The binder covered a largely hydrophobic face of lipid A 3-O-deacylase (PagL) from Jannaschia helgolandensis, made of neighbouring β-strands and parts of their loops. All structures and binding outcomes described here were computed, and none was measured.

Target sequence: MLRISSRPGRLSGFRPLAIAVSAILALSNAAPAQELAFSLGVRETDGNRDAELYVRRMEDERALGLSLVYGAAITDAGAVWAGVGLAGRIETSSGWFVGGSFMPGAYSRGDGPDLGHTLQFRTDVEAGIQLGSSSQISIGLDHTSNGGLGDSNPGSNSIFLRYSVGLR

Starting minibinder, 64 residues: MSLQEKIAIELLEEYYKENPSDVVKEMIEALKNDDDKKMKELVKKALKGGENPFFFLFLYFFLF

The two are predicted to dock like this:
Amino acid sequence: MLRISSRPGRLSGFRPLAIAVSAILALSNAAPAQELAFSLGVRETDGNRDAELYVRRMEDERALGLSLVYGAAITDAGAVWAGVGLAGRIETSSGWFVGGSFMPGAYSRGDGPDLGHTLQFRTDVEAGIQLGSSSQISIGLDHTSNGGLGDSNPGSNSIFLRYSVGLR
Amino acid sequence: MSLQEKIAIELLEEYYKENPSDVVKEMIEALKNDDDKKMKELVKKALKGGENPFFFLFLYFFLF
Repeated sequence: MLRISSRPGRLSGFRPLAIAVSAILALSNAAPAQELAFSLGVRETDGNRDAELYVRRMEDERALGLSLVYGAAITDAGAVWAGVGLAGRIETSSGWFVGGSFMPGAYSRGDGPDLGHTLQFRTDVEAGIQLGSSSQISIGLDHTSNGGLGDSNPGSNSIFLRYSVGLR
Repeated sequence: MSLQEKIAIELLEEYYKENPSDVVKEMIEALKNDDDKKMKELVKKALKGGENPFFFLFLYFFLF
């Protein structure tokens, strides 16, 4: 049996999550999408492991090599996260790339771990290769943290495989 | 040393090649010595200097 946190679920966490989800849906409908990424991985928190599916959209570069990104993730324990942030990517002439992102977001635990605060910052790194002109495959990891905003900050980490495709 | 710390050191070494500074060298040494308090101080110092805020915020939240 997975450990379930005794931290009470209160309505104070609901409105920030609803606002974050609504903003992501509005951006998905209004802005042209440049790239859609699908990530499948394993998320570990205090020794507990859950499968995670994460979907992310990256927009056109806005400034200084950084692009607006937004995404949402769900685990097989029903934990969800949704957020928005910035990502950068560096490509080499040999077809390799490295990338990173930093994304504030909102977390709802479902039957998953208590992460100490609704606000969770997802920071990932990835390395991968181009597959032809508009798609990529990569491996990466993330660290998700409440930044010390909660009474505790257990943090969680994932390792993932990502497939990304450009939208035309 | 954790995987995140190993990755952070590699990122800092690549950053140093383009942006040499004593603060970045001290960050690398703090991570190698597992000195979280020093590392947090150095990241805050770099952020107060206003250089590359995305990179140093990324490092902070990637490590902590």

The binder's fourth helix supplied most of the starting contacts. Its Phe54 lay against the target's Leu66, Leu86 and Phe102, and its Phe58 covered Gly100, Ser101, Thr123, Asp124 and Val125. Further along, Phe61 met the target's Phe102, Phe121 and Gly147, while Phe62 rested on Thr123 and Val125. The backbone of the binder's terminal Phe64 hydrogen-bonded to Ser145 and Asn153. From the first helix, Leu3 touched the target's Leu141 and Gln4 hydrogen-bonded to Asn157.

Each step changed the parent sequence, meaning the best design up to that point, and was compared with it.

## Step 1: F58N

The binder was altered by F58N, and its predicted grip on the target loosened. Phe58 had spread its ring across the target's strands at Gly100, Ser101 and Thr123 to Val125. With asparagine, the binder could not be placed reliably. A small amide probably covered too little of this flat patch, and the parent sequence was kept.

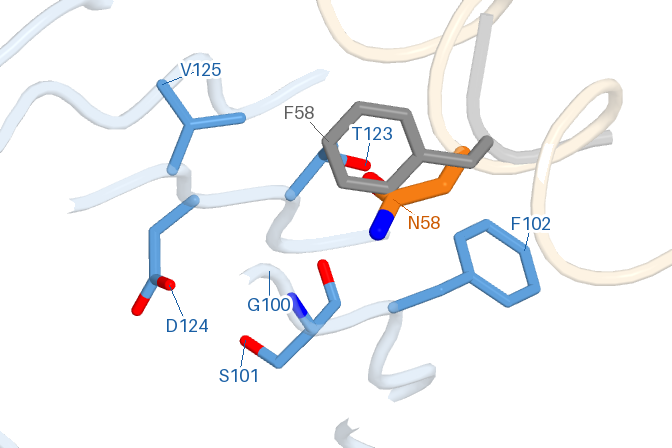
F58N near the target's Gly100, Ser101 and Thr123 to Val125, with the old side chain gray, the new one orange and target residues blue, as in all the close-ups. Here and below, any dashes link polar atoms that lie close in one sampled model; the text goes by what most predictions agree on, which may be fewer bonds.

## Step 2: F62M

F62M amounted to a predicted setback. The binder's Phe62 had rested on the target's Thr123 and Val125, whereas the methionine variant had no dependable binding position. Methionine is also hydrophobic, but its slender, flexible chain may have filled the space less firmly. The swap was dropped.

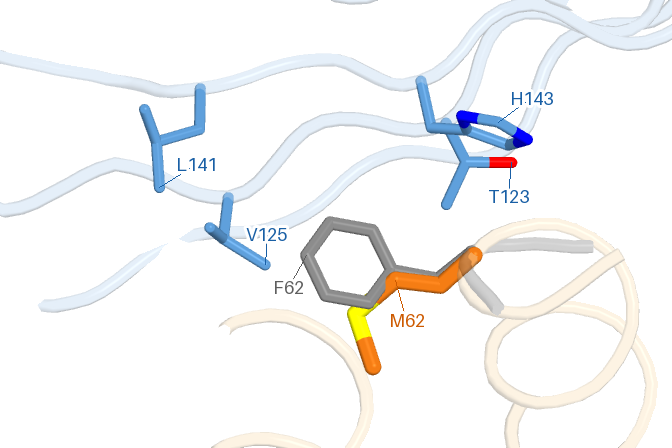
F62M beside the target's Thr123, Val125, Leu141 and His143.

## Step 3: F58H

As a result of F58H, predicted affinity rose sharply. The binder's histidine kept contact with the target's Ser101 and Thr123, lost the phenylalanine's contacts with Gly100 and Val125, and formed a hydrogen bond to the backbone of Asp124.

Histidine offers a flat ring together with nitrogens that can hydrogen-bond. That combination plausibly suited a patch with accessible backbone, since phenylalanine supplied only the ring and asparagine only the polar group. This variant became the parent sequence, and in it the binder's Phe62 also reached the target's Leu141.

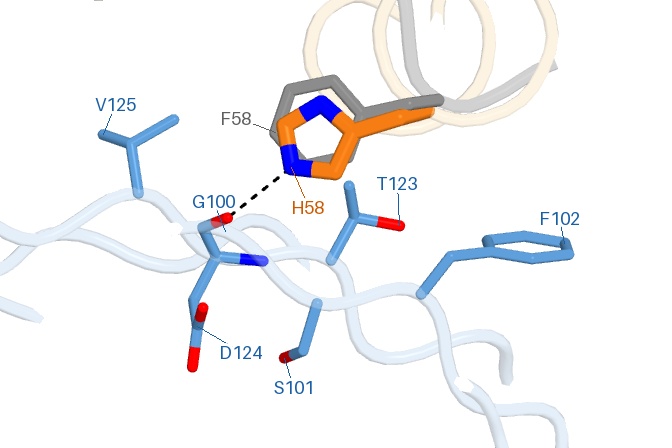
F58H with the target's Gly100 to Phe102 and Thr123 to Val125.

## Step 4: V43L and H58F

After V43L and H58F, the modelled interface was plausibly far less stable. The binder's Val43, in the third helix, had made no lasting contact with the target. Restoring Phe58 removed the side chain that bonded to the target's Asp124 backbone, and no reliable complex emerged. Step 3 pointed to the lost histidine as the likely cause, though Leu43 may have contributed. Neither swap was kept.

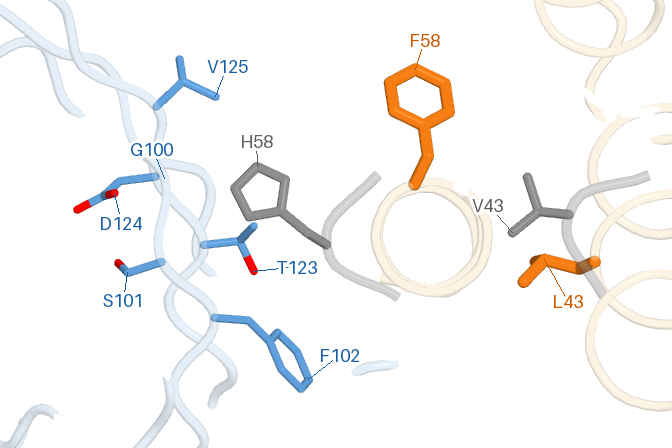
H58F and V43L, with the variant overlaid on the earlier design's pose, shown with the target's Gly100 to Phe102 and Thr123 to Val125.

## Step 5: L3H and F62L

With L3H and F62L, the binder's predicted grip loosened greatly. Its Leu3 and Phe62 had both touched the target's Leu141, with Phe62 also covering Thr123 and Val125. The variant's position on the target was uncertain. One swap put a polar ring beside a hydrophobic residue and the other shrank a side chain, and this step alone could not separate their effects. The parent sequence stayed.

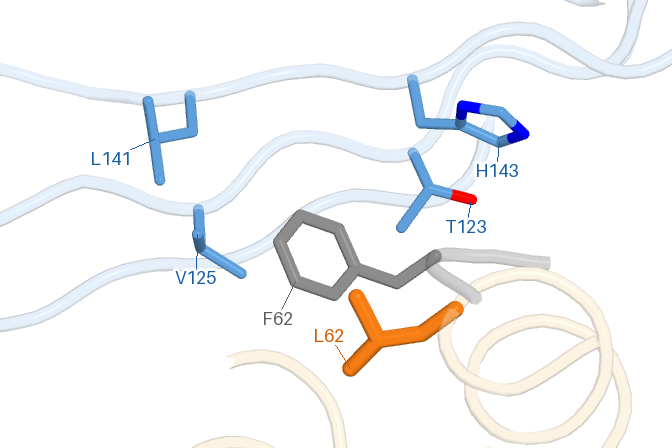
F62L among the target's Thr123, Val125, Leu141 and His143.

## Step 6: F62L

F62L on its own was a neutral change in the prediction. The binder's Leu62 still lay on the target's Thr123 and Val125 but no longer reached Leu141. Elsewhere, the binder's Gln4 picked up Leu141 and its Phe61 picked up Thr123, which may have compensated.

Leucine appeared to be an adequate hydrophobic substitute, although it was not carried forward. Its tolerance here implicated L3H in the previous result, at least in combination with Leu62.

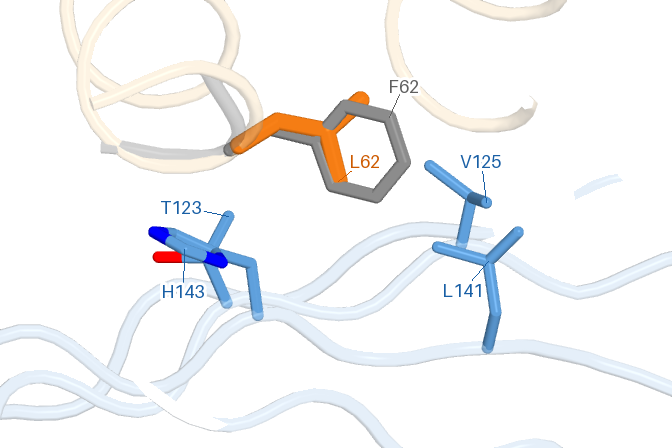
F62L facing the target's Thr123, Val125, Leu141 and His143.

## Step 7: F62Y

Following F62Y, predicted affinity fell steeply. The binder's tyrosine touched the target's Thr123 and Val125 but lost Leu141. Leucine had lost that same contact at little cost, so the contacts alone did not explain the drop. The added hydroxyl may have been awkward to accommodate in these hydrophobic surroundings. Phe62 was retained.

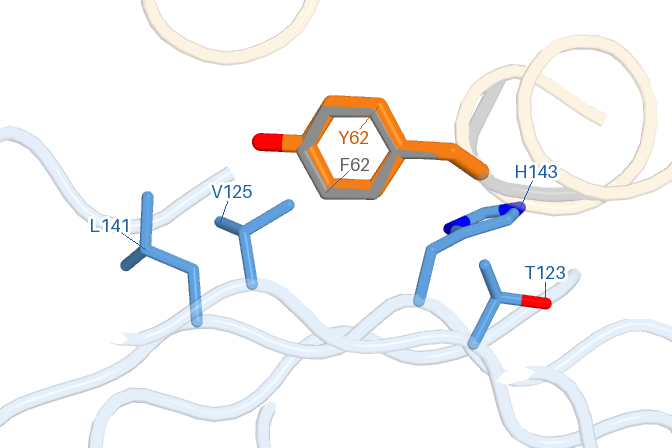
F62Y, with the old binder overlaid on the new pose, near the target's Thr123, Val125, Leu141 and His143.

## Step 8: M27T and H58F

The interface after M27T and H58F was plausibly much less stable in the model. The binder's Met27, in the second helix, had no steady partner on the target. His58 again gave way to a ring unable to bond to the target's Asp124 backbone, and the complex could not be modelled with confidence. The echo of step 4 supported the value of histidine, although threonine might also have disturbed the binder's fold. Both swaps were discarded.

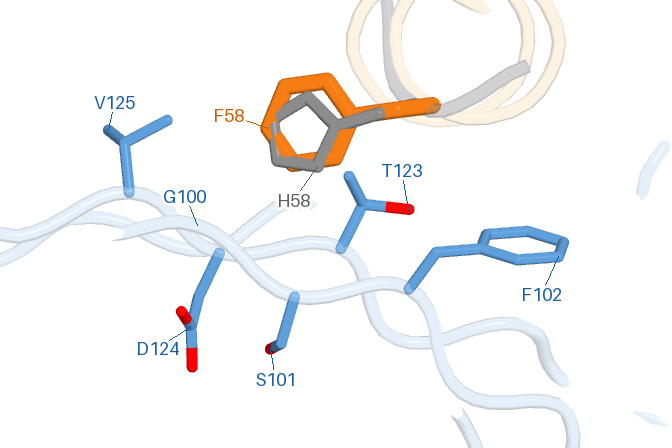
H58F over the target's Gly100 to Phe102 and Thr123 to Val125.

## Step 9: F62V

The binder was altered by F62V, which greatly loosened its predicted grip. Where Phe62 had spanned the target's Thr123, Val125 and Leu141, valine left no trustworthy binding arrangement. Valine is shorter than leucine, and its branching close to the backbone suits helices poorly, so being hydrophobic was apparently not enough. The parent sequence was unchanged.

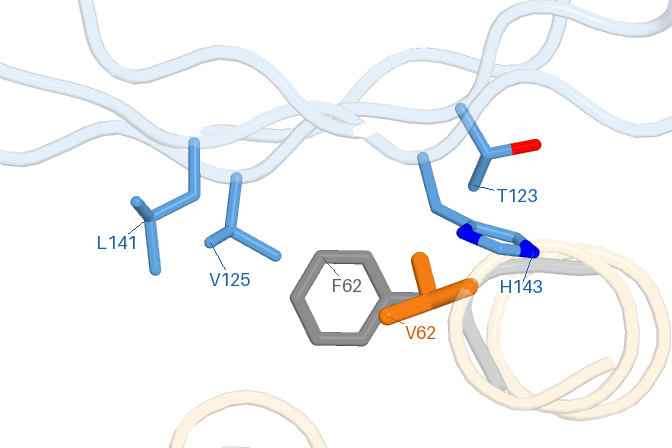
F62V, with the variant overlaid on the earlier design's pose, beside the target's Thr123, Val125, Leu141 and His143.

## Step 10: E10K and L11M

Together, E10K and L11M were a predicted improvement. Both lay in the binder's first helix. Position 10 reversed its charge but had no steady target contact before or after, and Met11 only grazed the target's Val125, as Leu11 had.

The binder shifted on the target, so that its Phe61 gained Thr123 while the Phe64 backbone lost its bond to Asn153. The swapped residues' own contacts did not account for the gain, and neither could be credited alone. Both entered the parent sequence.

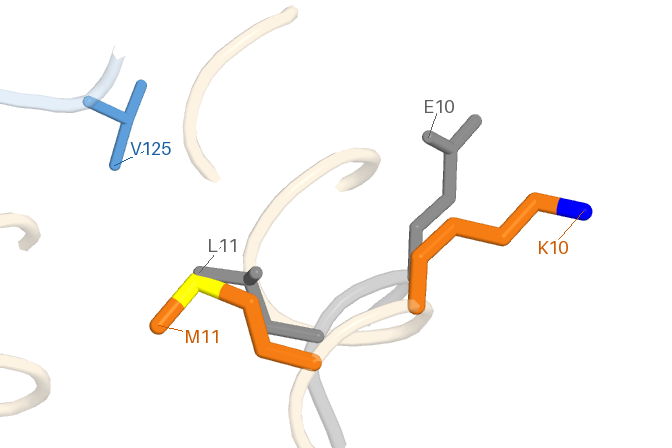
L11M and E10K, shown with the target's Val125.

## Step 11: Q4N

With Q4N, predicted affinity held about level. The binder's shorter amide still hydrogen-bonded to the target's Asn157, although the binder's Ile7 lost contact with Val125. Either amide seemed able to serve at this polar spot, and the parent sequence kept Gln4.

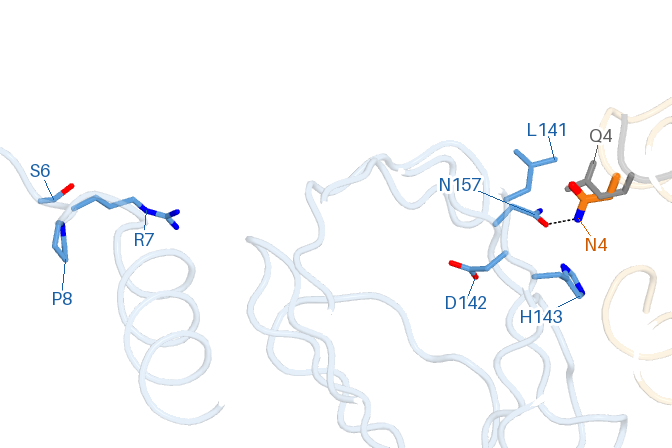
Q4N near the target's Leu141, His143 and Asn157.

## Step 12: L3F and F61D

After L3F and F61D, the computed interface was plausibly far less stable. The binder's Leu3 had touched the target's Leu141, and its Phe61 had lain against Phe102, Phe121 and Thr123. No convincing complex was found for the variant. A negative charge beside the target's aromatic rings would be costly to bury, but the bulkier residue at position 3 could also have interfered. Neither swap was adopted.

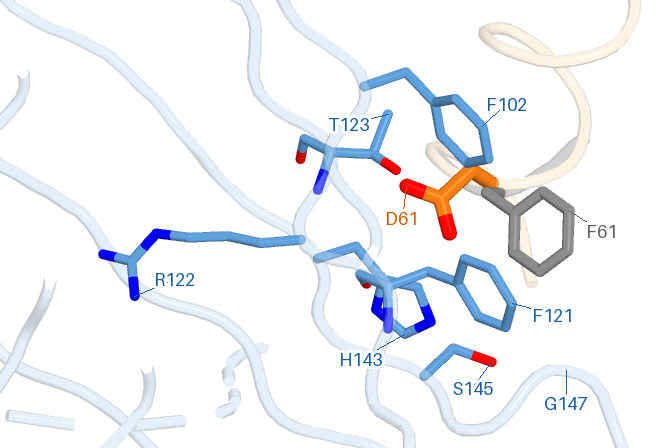
F61D, with the variant overlaid on the earlier design's pose, near the target's Phe102, Phe121 and Thr123.

## Step 13: D36A and F62Y

The pair D36A and F62Y was a large predicted setback. Position 36, in the binder's third helix, made no lasting target contact as either residue. Tyr62 once more touched the target's Thr123 and Val125 without reaching Leu141. Because F62Y alone had done similarly in step 7, it was the likelier cause. The parent sequence was kept.

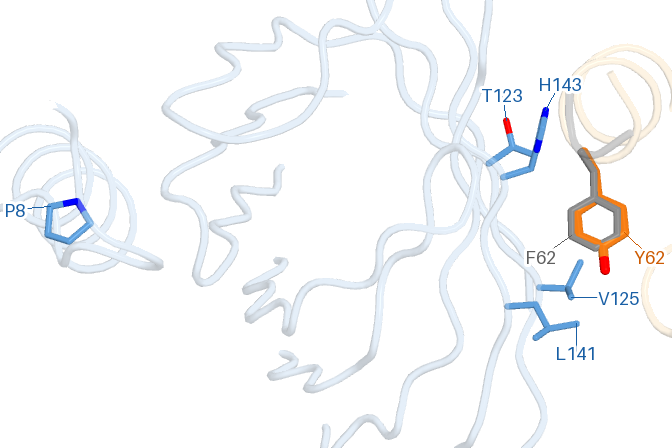
F62Y with the target's Pro8, Thr123, Val125, Leu141 and His143.

## Step 14: D34W and F61V

As a result of D34W and F61V, predicted affinity dropped sharply. The binder's Asp34 sat in a loop with no steady target contact, while Phe61 had met the target's Phe102, Phe121 and Thr123. The variant could not be positioned reliably. Valine may have given up that aromatic contact with nothing to replace it, or tryptophan may have upset the loop. Both swaps were set aside.

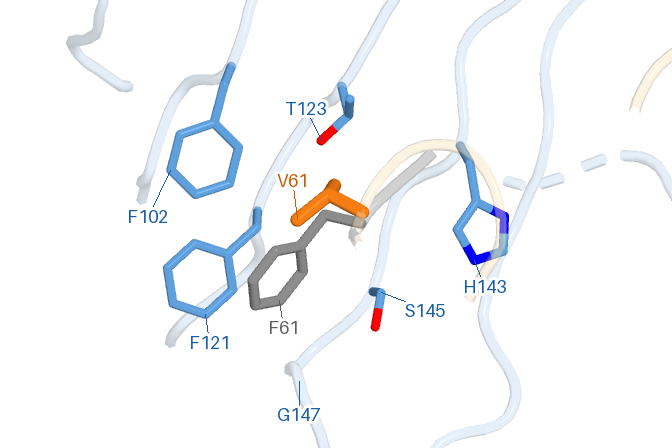
F61V, with the variant overlaid on the earlier design's pose, beside the target's Phe102, Phe121 and Thr123.

## Step 15: L63Q and F64N

Altering the binder by L63Q and F64N left its predicted grip much looser. Its Leu63 had only brushed the target's His143, and Phe64 had bonded to Ser145 through its backbone. The new binding position was uncertain. Asparagine has the same backbone groups, so the old contacts offered little explanation, though a more polar tail may have suited this hydrophobic face poorly. The swaps were not kept.

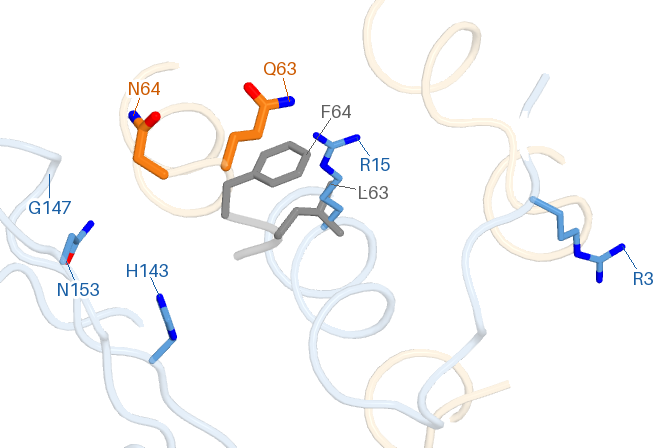
F64N and L63Q near the target's His143, Gly147 and Asn153.

## Step 16: H58N and F64E

Taken together, H58N and F64E were a major predicted setback. In the parent sequence, His58 lay on the target's Gly100, Ser101 and Thr123 and hydrogen-bonded to the backbones of Ser101 and Asp124. The binder's Phe64 backbone bonded to Ser145.

The variant gave no dependable complex. Asparagine lacked the ring, as in step 1, and glutamate added charge to the tail, so either could have been responsible. The parent sequence remained.

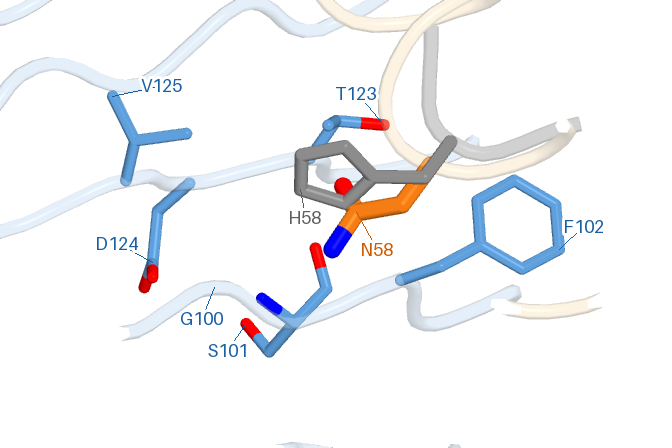
H58N with the target's Gly100 to Phe102 and Thr123 to Val125.

## Step 17: L57I and F61G

The interface after L57I and F61G was plausibly more stable in the prediction. The binder's Leu57 had made no steady target contact, but Ile57 settled against the target's Phe102. Gly61 only skimmed Phe102, Thr123 and His143, giving up the phenylalanine's fuller contact with Phe102, Phe121 and Thr123. The binder's Ile7 also lost Val125.

Removing the ring may have made room for isoleucine, one helical turn away, to take over at Phe102. That would fit the poorer results with Asp61 and Val61, where no new contact was established, but neither swap was tested alone. Both were carried forward.

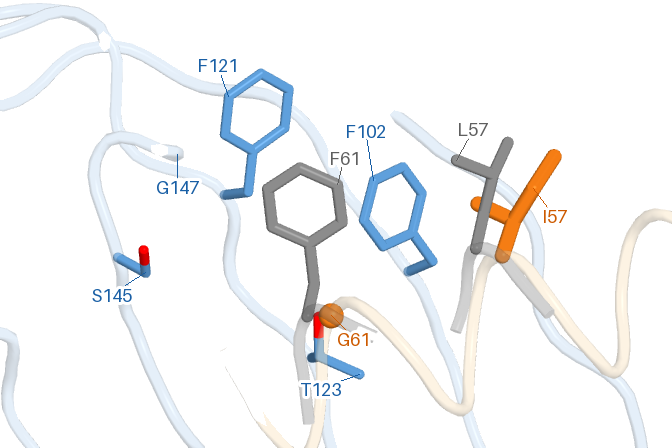
F61G and L57I near the target's Phe102, Phe121 and Thr123.

## The resulting design

The best design came from step 17 and carried E10K, L11M, L57I, F58H and F61G. It was predicted to bind far better than the starting binder, with a confidently modelled interface.

Final sequence: MSLQEKIAIKMLEEYYKENPSDVVKEMIEALKNDDDKKMKELVKKALKGGENPFFFIHLYGFLF

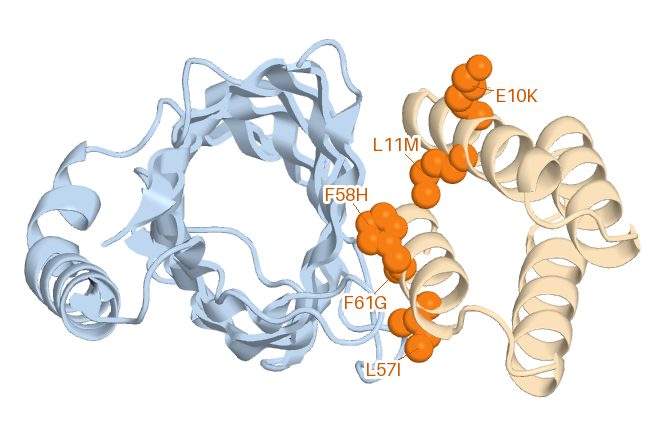
The whole final complex, with the target pale blue, the binder pale orange and side chains that differ from the start as orange spheres.

## What the target wanted

The predictions favored a mostly hydrophobic helix laid across the strands, with a polar ring at binder position 58. Histidine there covered the target's Gly100, Ser101 and Thr123 while bonding to the Ser101 and Asp124 backbones, and it outperformed both phenylalanine and asparagine.

At binder position 62, facing the target's Val125 and Leu141, they favored phenylalanine or leucine over methionine, valine or tyrosine. The target's Phe102 always had a hydrophobic partner in the designs carried forward, ultimately Ile57 alongside Gly61. The binder's Phe54 covered Leu66 and Leu86 but was never varied.

Around the edges, the predictions favored keeping the binder's Leu3 against Leu141, an amide at position 4 for Asn157, and a hydrophobic tail whose backbone reached Ser145. Lys10 and Met11 helped as a pair, for unclear reasons. The changes to avoid, on the weaker evidence of paired swaps, were histidine or phenylalanine at position 3, aspartate or valine at 61, and polar or charged residues at 63 and 64.